The target is an RNA polymerase sigma-70 region 4 domain-containing protein from Anaerobacillus.

Target sequence: MIKTSISSEDSILFLEMTGWLESPNYKQKLYRRLPYVKILKDFKSDERKKFISIYNDMKYLLLDKEIDILDRLYGVNNEKCSSLREIGEWLGVGPGRVRQIRNKAETKMCREIKRRIVKAEELE

Starting nanobody, numbered sequentially along the chain rather than by an antibody scheme: EVQLLESGGGLVQPGGSLRLSCAASGRPLFRYRIGWFRQAPGKGREFVATIGFTGLNTYYGDSVKGRFTISRDNSKNTAYLQMNSLRAEDTAVYYCAARHLLDDVDDPSGGYDYWGQGTQVTVSS

Modelled complex:
Amino acid sequence: MIKTSISSEDSILFLEMTGWLESPNYKQKLYRRLPYVKILKDFKSDERKKFISIYNDMKYLLLDKEIDILDRLYGVNNEKCSSLREIGEWLGVGPGRVRQIRNKAETKMCREIKRRIVKAEELE
Amino acid sequence: EVQLLESGGGLVQPGGSLRLSCAASGRPLFRYRIGWFRQAPGKGREFVATIGFTGLNTYYGDSVKGRFTISRDNSKNTAYLQMNSLRAEDTAVYYCAARHLLDDVDDPSGGYDYWGQGTQVTVSS
Repeated sequence: MIKTSISSEDSILFLEMTGWLESPNYKQKLYRRLPYVKILKDFKSDERKKFISIYNDMKYLLLDKEIDILDRLYGVNNEKCSSLREIGEWLGVGPGRVRQIRNKAETKMCREIKRRIVKAEELE
Repeated sequence: EVQLLESGGGLVQPGGSLRLSCAASGRPLFRYRIGWFRQAPGKGREFVATIGFTGLNTYYGDSVKGRFTISRDNSKNTAYLQMNSLRAEDTAVYYCAARHLLDDVDDPSGGYDYWGQGTQVTVSS
């Protein structure tokens, strides 16, 4: 078993791919996570591999239900990334509720990643 | 602090191409959103293009969309602006600028705190 410390580069990629680094106010046809959806679905891309590695390291912050939803959304141990609608069907809820749970779970991970980046910057 | 140095400017004929480089030192480029701006004589500074931290998300000003391409190579600590189909109105000093990932700005064209000295691009026959 190899323990790998997570690089700040990979952490920044994770923040960018979840839309955490972009303004939520995209009225000018800028969508914060849309450019990265294709990359996450490309199971061969290095960006996806780094994203999933960070996700696996951050799972300890999450509830079991949140992990189940995110594993399906990100395609972990699966042949594809499931849609919000598909996951909602599995859970017996609407896709809006799945989106809310995804957002809360991603906030937990991204907040911790940002805290670590700030701490690392203070030590340099 | 990050330090930026532009290069690749020069004289080019209308319809020609140039590639500008922005070399970063002092800090790793991957921590910064990178923007290109330009200032023509007697005019204010104009937003040209910006690229996200990993190179995957780009935005362009309307006057250059379709003709210019911003890119970055974080392993070389360098960003680029490929300028094609150049026109006389593209004549300006071009500046590279950086915005730290921790700055909370809601406009991809704003919040740039670190600037290079600029490189001159002249489009003329």

All structures and effects on binding described here are computed predictions, not laboratory measurements.

The first round changes Leu56Val in the binder's CDR2, and the modelled interface deteriorates. In the starting design, which serves as the baseline, Leu56 rests against the target's Tyr36 and Ile39. Valine is also hydrophobic, but it is shorter and branches next to the backbone, so it may not reach this patch. The variant cannot be placed reliably on the target, which leaves that explanation an inference.

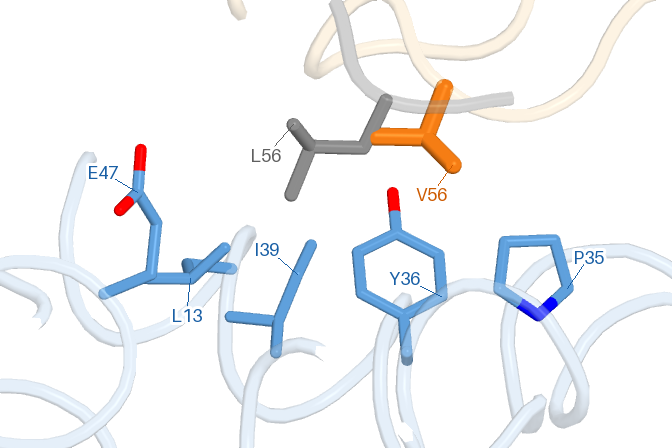
Leu56Val near target Tyr36 and Ile39, with the old side chain in gray, the new one in orange and target residues in blue. Only one of the repeated predictions is pictured each time, with dashes for its possible hydrogen bonds; a bond that most other predictions lack is treated as absent in the text.

With Thr54Asp, also in CDR2, predicted affinity falls. The binder's Thr54 touches target Leu13 and Glu16, and it hydrogen bonds to Glu16 through both backbone and side-chain interactions. The variant has no dependable docked structure, but aspartate would put a negative charge beside a glutamate and a nonpolar leucine, probably an uncomfortable setting.

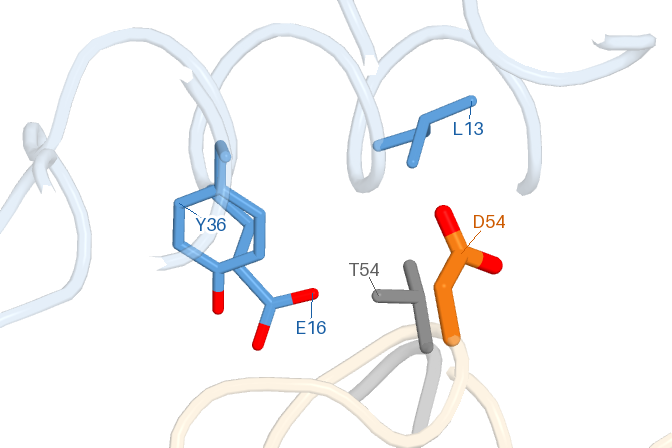
Thr54Asp laid onto the earlier design's pose, with target Leu13, Glu16 and Tyr36.

His100Asp, in CDR3, is disfavored by the calculation. The histidine forms a hydrogen bond with target Glu121. An ionized aspartate cannot donate such a bond and would be expected to repel the glutamate, although the variant's position is too uncertain to confirm this.

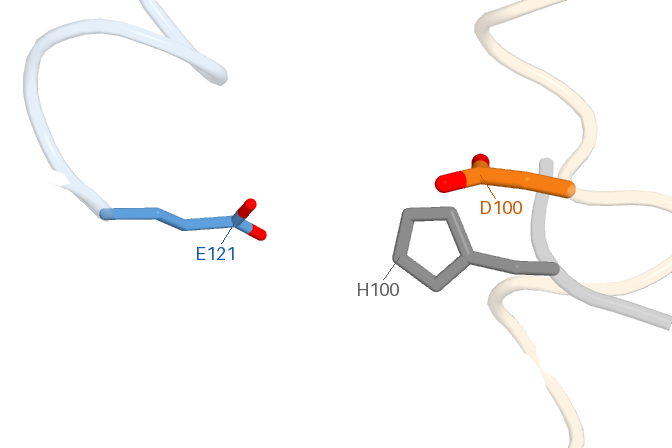
His100Asp with target Glu121.

The next round tries Phe30Thr in CDR1, and the modelled interaction gets weaker. The binder's phenyl ring lies along a target helix, over Ser8, Glu9 and Ile12. Threonine offers a much smaller, partly polar surface and probably cannot cover the same stretch. No clear binding arrangement emerges for it.

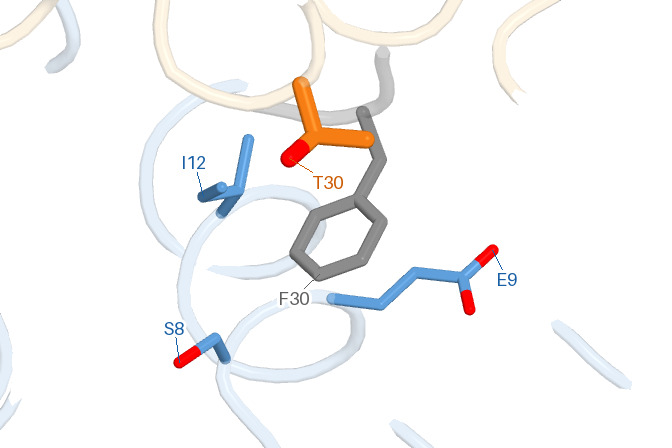
Phe30Thr with target Ser8, Glu9 and Ile12.

Leu56Glu lowers predicted affinity. Glutamate is long enough to replace leucine, but it would bring a charge to the place where the binder meets target Tyr36 and Ile39. Its contacts are unresolved, yet together with the valine result it suggests that this position needs both reach and nonpolar character. The starting design is still the baseline.

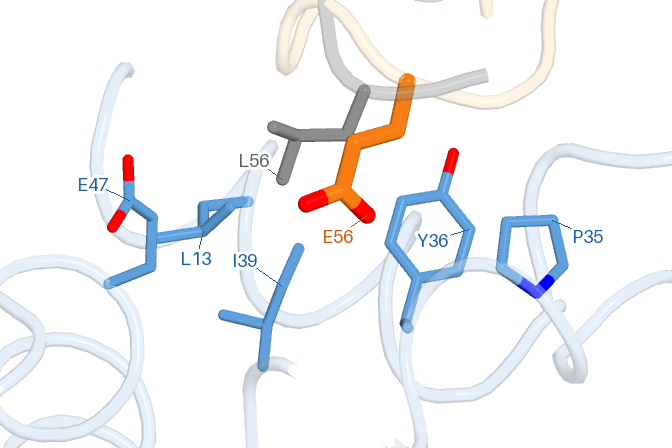
Leu56Glu laid onto the earlier design's pose, with target Leu13, Pro35, Tyr36, Ile39 and Glu47.

When Leu102Phe is introduced in CDR3, the modelled interface improves. Leucine touches target Lys114 and Val118. Phenylalanine keeps these partners and extends to Leu15, Leu21 and Ile117. The larger ring appears to fill a hydrophobic hollow, lined by distant parts of the target sequence, that leucine occupies only in part. The change is carried into the baseline.

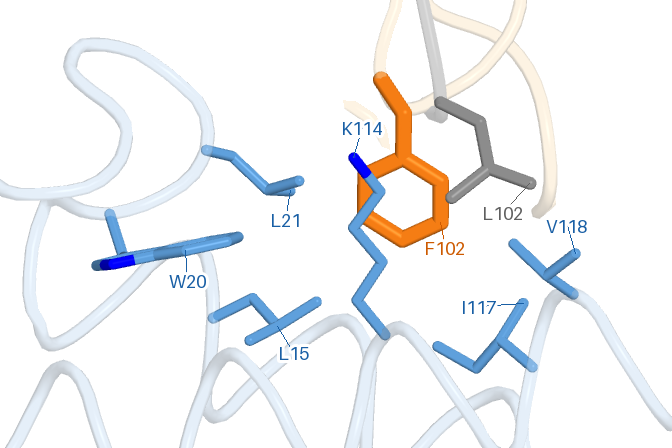
Leu102Phe among target Leu15, Trp20, Leu21, Lys114, Ile117 and Val118.

Phe30Tyr leaves predicted affinity essentially unchanged. Tyrosine covers the same target residues as phenylalanine, Ser8, Glu9 and Ile12, and elsewhere the binder's Phe102 picks up a contact with target Trp20. The shared aromatic ring seems to do the work at position 30, with the hydroxyl tolerated but bringing no evident benefit. The baseline keeps phenylalanine.

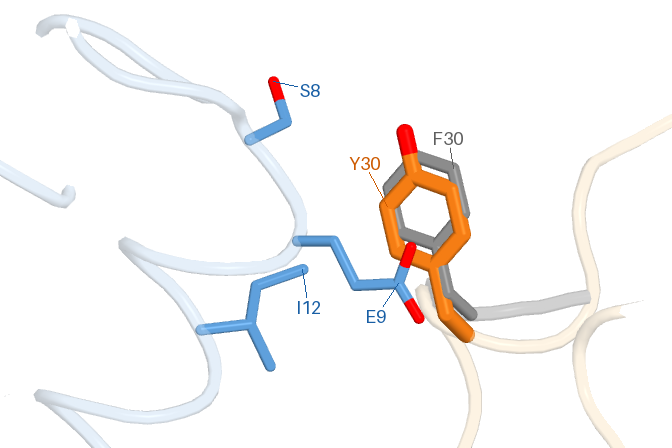
Phe30Tyr with target Ser8, Glu9 and Ile12.

With Phe30Arg, the modelled interaction gets much weaker. A positive charge near target Glu9 might look attractive, but the phenyl ring it replaces also covers the nonpolar Ile12. The calculation finds no trustworthy placement for the variant. A flexible, strongly hydrated side chain is probably a poor substitute for that ring.

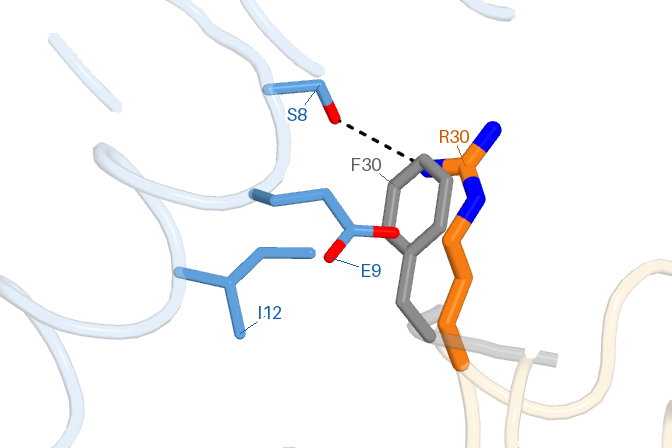
Phe30Arg with target Ser8, Glu9 and Ile12.

Phe102Tyr is disfavored by the calculation. The binder's Phe102 is surrounded by target Leu15, Leu21, Lys114, Ile117 and Val118, and an added hydroxyl could crowd this site or be buried without a hydrogen-bond partner. The variant's geometry is too uncertain to tell which. The same substitution is thus tolerated at position 30 and costly at position 102.

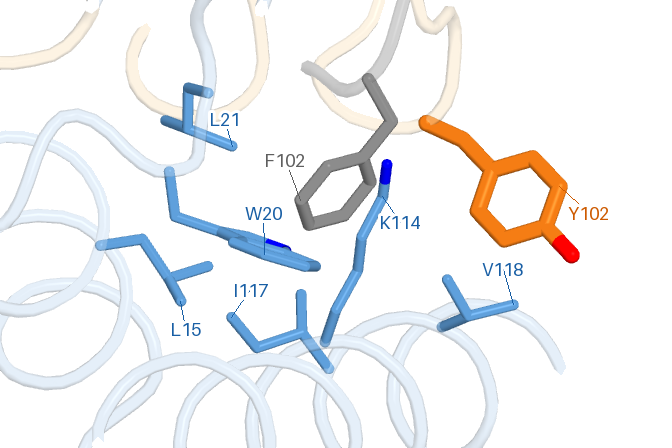
Phe102Tyr among target Leu15, Trp20, Leu21, Lys114, Ile117 and Val118.

After Thr54Ala, the modelled interaction is about as strong as before. In this baseline the threonine touches target Ile12, Leu13 and Glu16 and hydrogen bonds to Glu16. Alanine retains the Leu13 contact and has a backbone hydrogen bond to Glu16, while the binder's Phe102 loses touch with target Leu21. The threonine hydroxyl therefore appears dispensable, but with no net gain the change is not kept.

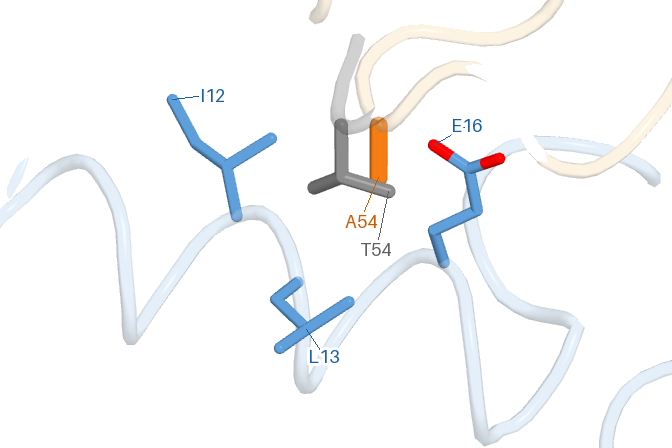
Thr54Ala with target Ile12, Leu13 and Glu16.

Predicted affinity falls with Phe102Met. Methionine is nonpolar, but it is slimmer and more flexible than the ring that spans the target's hollow from Leu15 and Leu21 to Ile117 and Val118. Its own contacts cannot be established. Since leucine, tyrosine and methionine all trail phenylalanine, the site seems to select for shape as well as hydrophobicity.

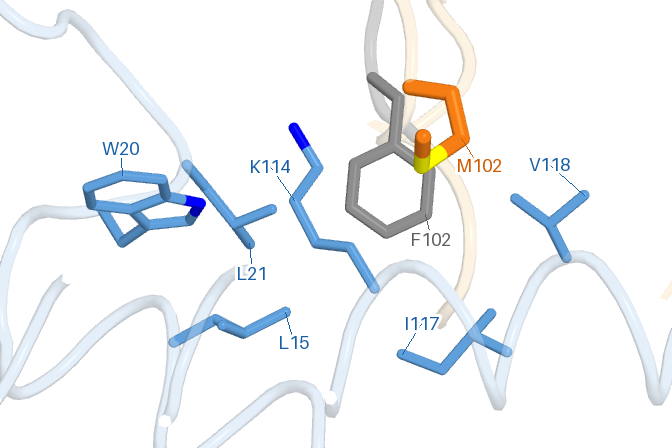
Phe102Met among target Leu15, Trp20, Leu21, Lys114, Ile117 and Val118.

Asp106Tyr, further along CDR3, is neither favored nor disfavored by the calculation. The aspartate only grazes target Glu22 and Gln28 in this baseline, and tyrosine makes similarly faint contact with Ser23 and Pro24. Indifference to so large a shift in size and charge suggests a position at the rim of the interface. Aspartate stays.

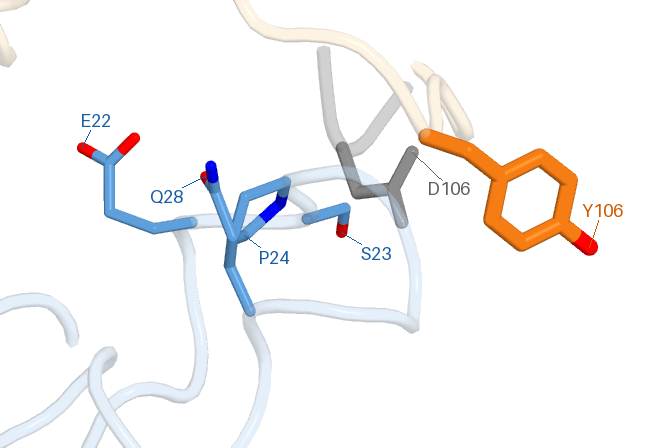
Asp106Tyr near target Glu22, Ser23, Pro24 and Gln28.

The round with Phe53Pro, in CDR2, makes the modelled interaction stronger. Phenylalanine contacts target Ile12 and Leu21 and has a backbone hydrogen bond to Glu16. Proline gives up that bond, keeps both hydrophobic partners and nestles against Glu16 itself. Its compact ring also restricts the backbone, which may hold the loop in a shape that suits this surface. Pro53 joins Phe102 in the baseline.

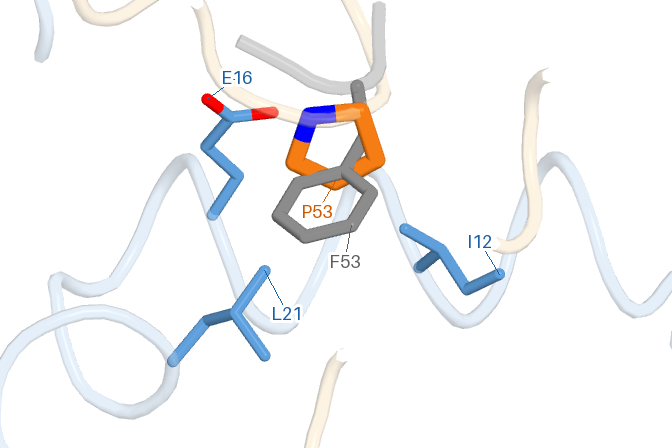
Phe53Pro with target Ile12, Glu16 and Leu21.

With Phe30Lys, the modelled interface deteriorates sharply. Where the phenyl ring lies firmly over target Ser8, Glu9 and Ile12, lysine merely brushes them, and no salt bridge to Glu9 appears. As with arginine, positive charge does not seem to compensate for losing a broad aromatic face.

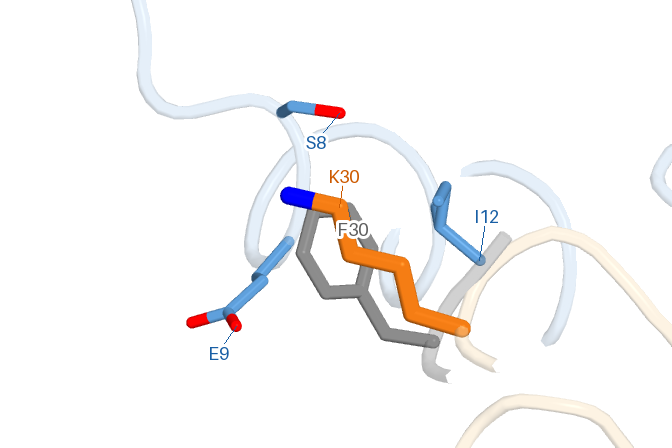
Phe30Lys with target Ser8, Glu9 and Ile12.

Arg31Ser, at the neighboring CDR1 position, is strongly disfavored by the calculation. The binder's Arg31 lies against target Glu121 and forms salt bridges with both Glu121 and the C-terminal Glu124. Serine has neither the length nor the charge to do this, which probably explains the loss, though the variant yields no reliable complex to inspect.

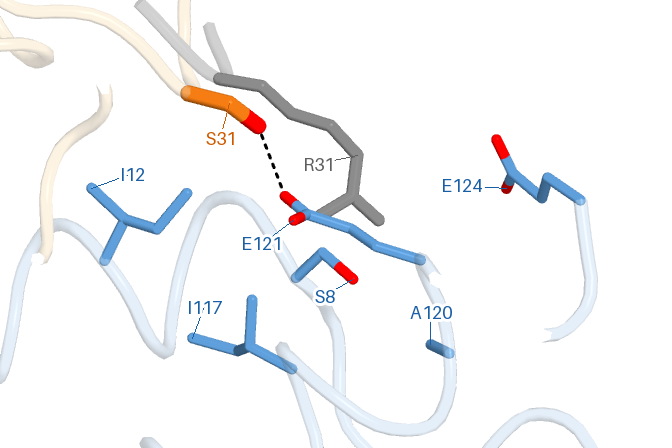
Arg31Ser with target Ser8, Ile12, Ile117, Ala120, Glu121 and Glu124.

Predicted affinity falls steeply with Pro53Ile. Isoleucine restores the backbone hydrogen bond to target Glu16 and still touches Ile12, but it loses proline's close fit against Glu16 and Leu21. The binder's Thr54 also slips away from Ile12. Evidently the hydrogen bond is not enough. Contact with Leu21, which both phenylalanine and proline make, and the shape of the loop may matter more.

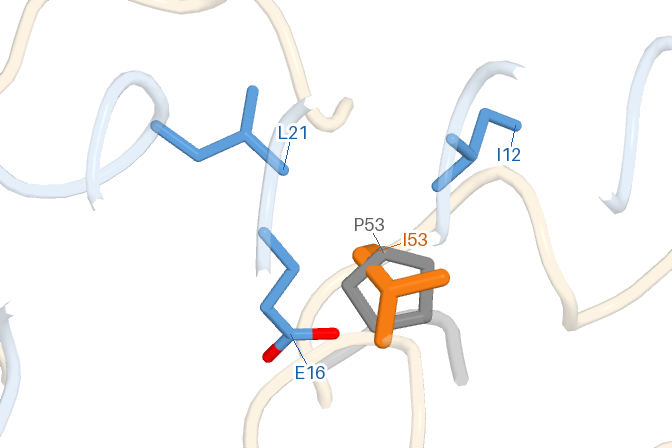
Pro53Ile with target Ile12, Glu16 and Leu21.

Thr54Ala is tried again, now beside Pro53, and the modelled interface improves. Alanine gives up threonine's side-chain hydrogen bond to target Glu16 and its contact with Ile12, but sits against Leu13 and Glu16 with the backbone hydrogen bond intact. The binder's Leu56 gains a backbone hydrogen bond to Glu16 while leaving Tyr36. Because this change is neutral beside Phe53, its benefit appears to depend on the proline, perhaps because a smaller side chain lets the altered loop settle onto the helix. It is kept.

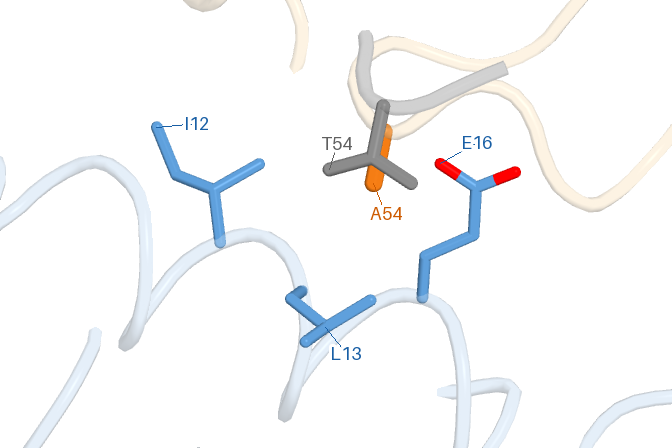
Thr54Ala in the Pro53 design, with target Ile12, Leu13 and Glu16.

The best design overall carries Phe53Pro + Thr54Ala + Leu102Phe. Its predicted affinity is far higher than that of the start, although the modelled interface is only moderately certain.

Final nanobody sequence: EVQLLESGGGLVQPGGSLRLSCAASGRPLFRYRIGWFRQAPGKGREFVATIGPAGLNTYYGDSVKGRFTISRDNSKNTAYLQMNSLRAEDTAVYYCAARHLFDDVDDPSGGYDYWGQGTQVTVSS

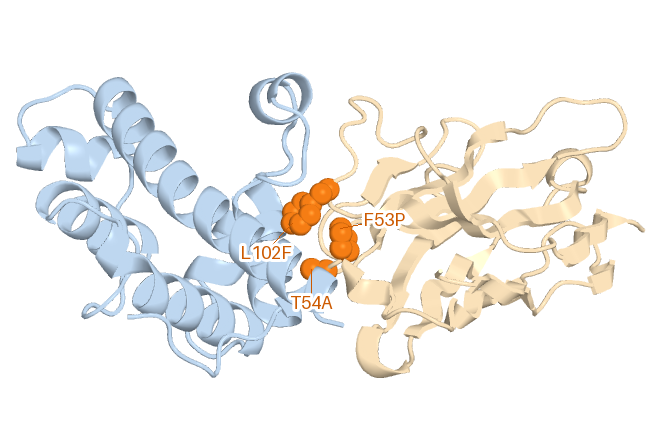
The final complex, with the target in pale blue, the binder in pale orange and the side chains that differ from the start as orange spheres.

For this target, the predictions favor a binder that covers a nonpolar surface with well-fitted side chains and meets the surrounding glutamates with hydrogen-bond donors or positive charge. Phenylalanine is preferred at binder position 102, in the hollow formed by target Leu15, Leu21, Lys114, Ile117 and Val118, where leucine, methionine and tyrosine all do less well. Position 30 calls for an aromatic ring, phenylalanine or tyrosine, over target Ser8, Glu9 and Ile12. Threonine is disfavored there, and arginine and lysine much more so.

In CDR2, the calculation favors proline at 53, against target Ile12 and Leu21, paired with a small, neutral alanine at 54. Leucine suits position 56, where it ends up against target Leu13, Glu16, Met17, Pro35 and Ile39. Backbone hydrogen bonds from binder residues 54, 56 and 57 engage target Glu16. Isoleucine at 53 and valine at 56 are best avoided, despite being hydrophobic.

Among the polar contacts, the predictions favor keeping the binder's Arg31 against target Glu121 and Glu124, and its His100 against Glu121. Binder Arg27 and Arg33 also form modelled salt bridges, with target Glu124 and Glu22 respectively, but neither is varied. Acidic side chains are disfavored at binder positions 54, 56 and 100, all close to target glutamates, whereas the peripheral position 106 accepts aspartate or tyrosine about equally.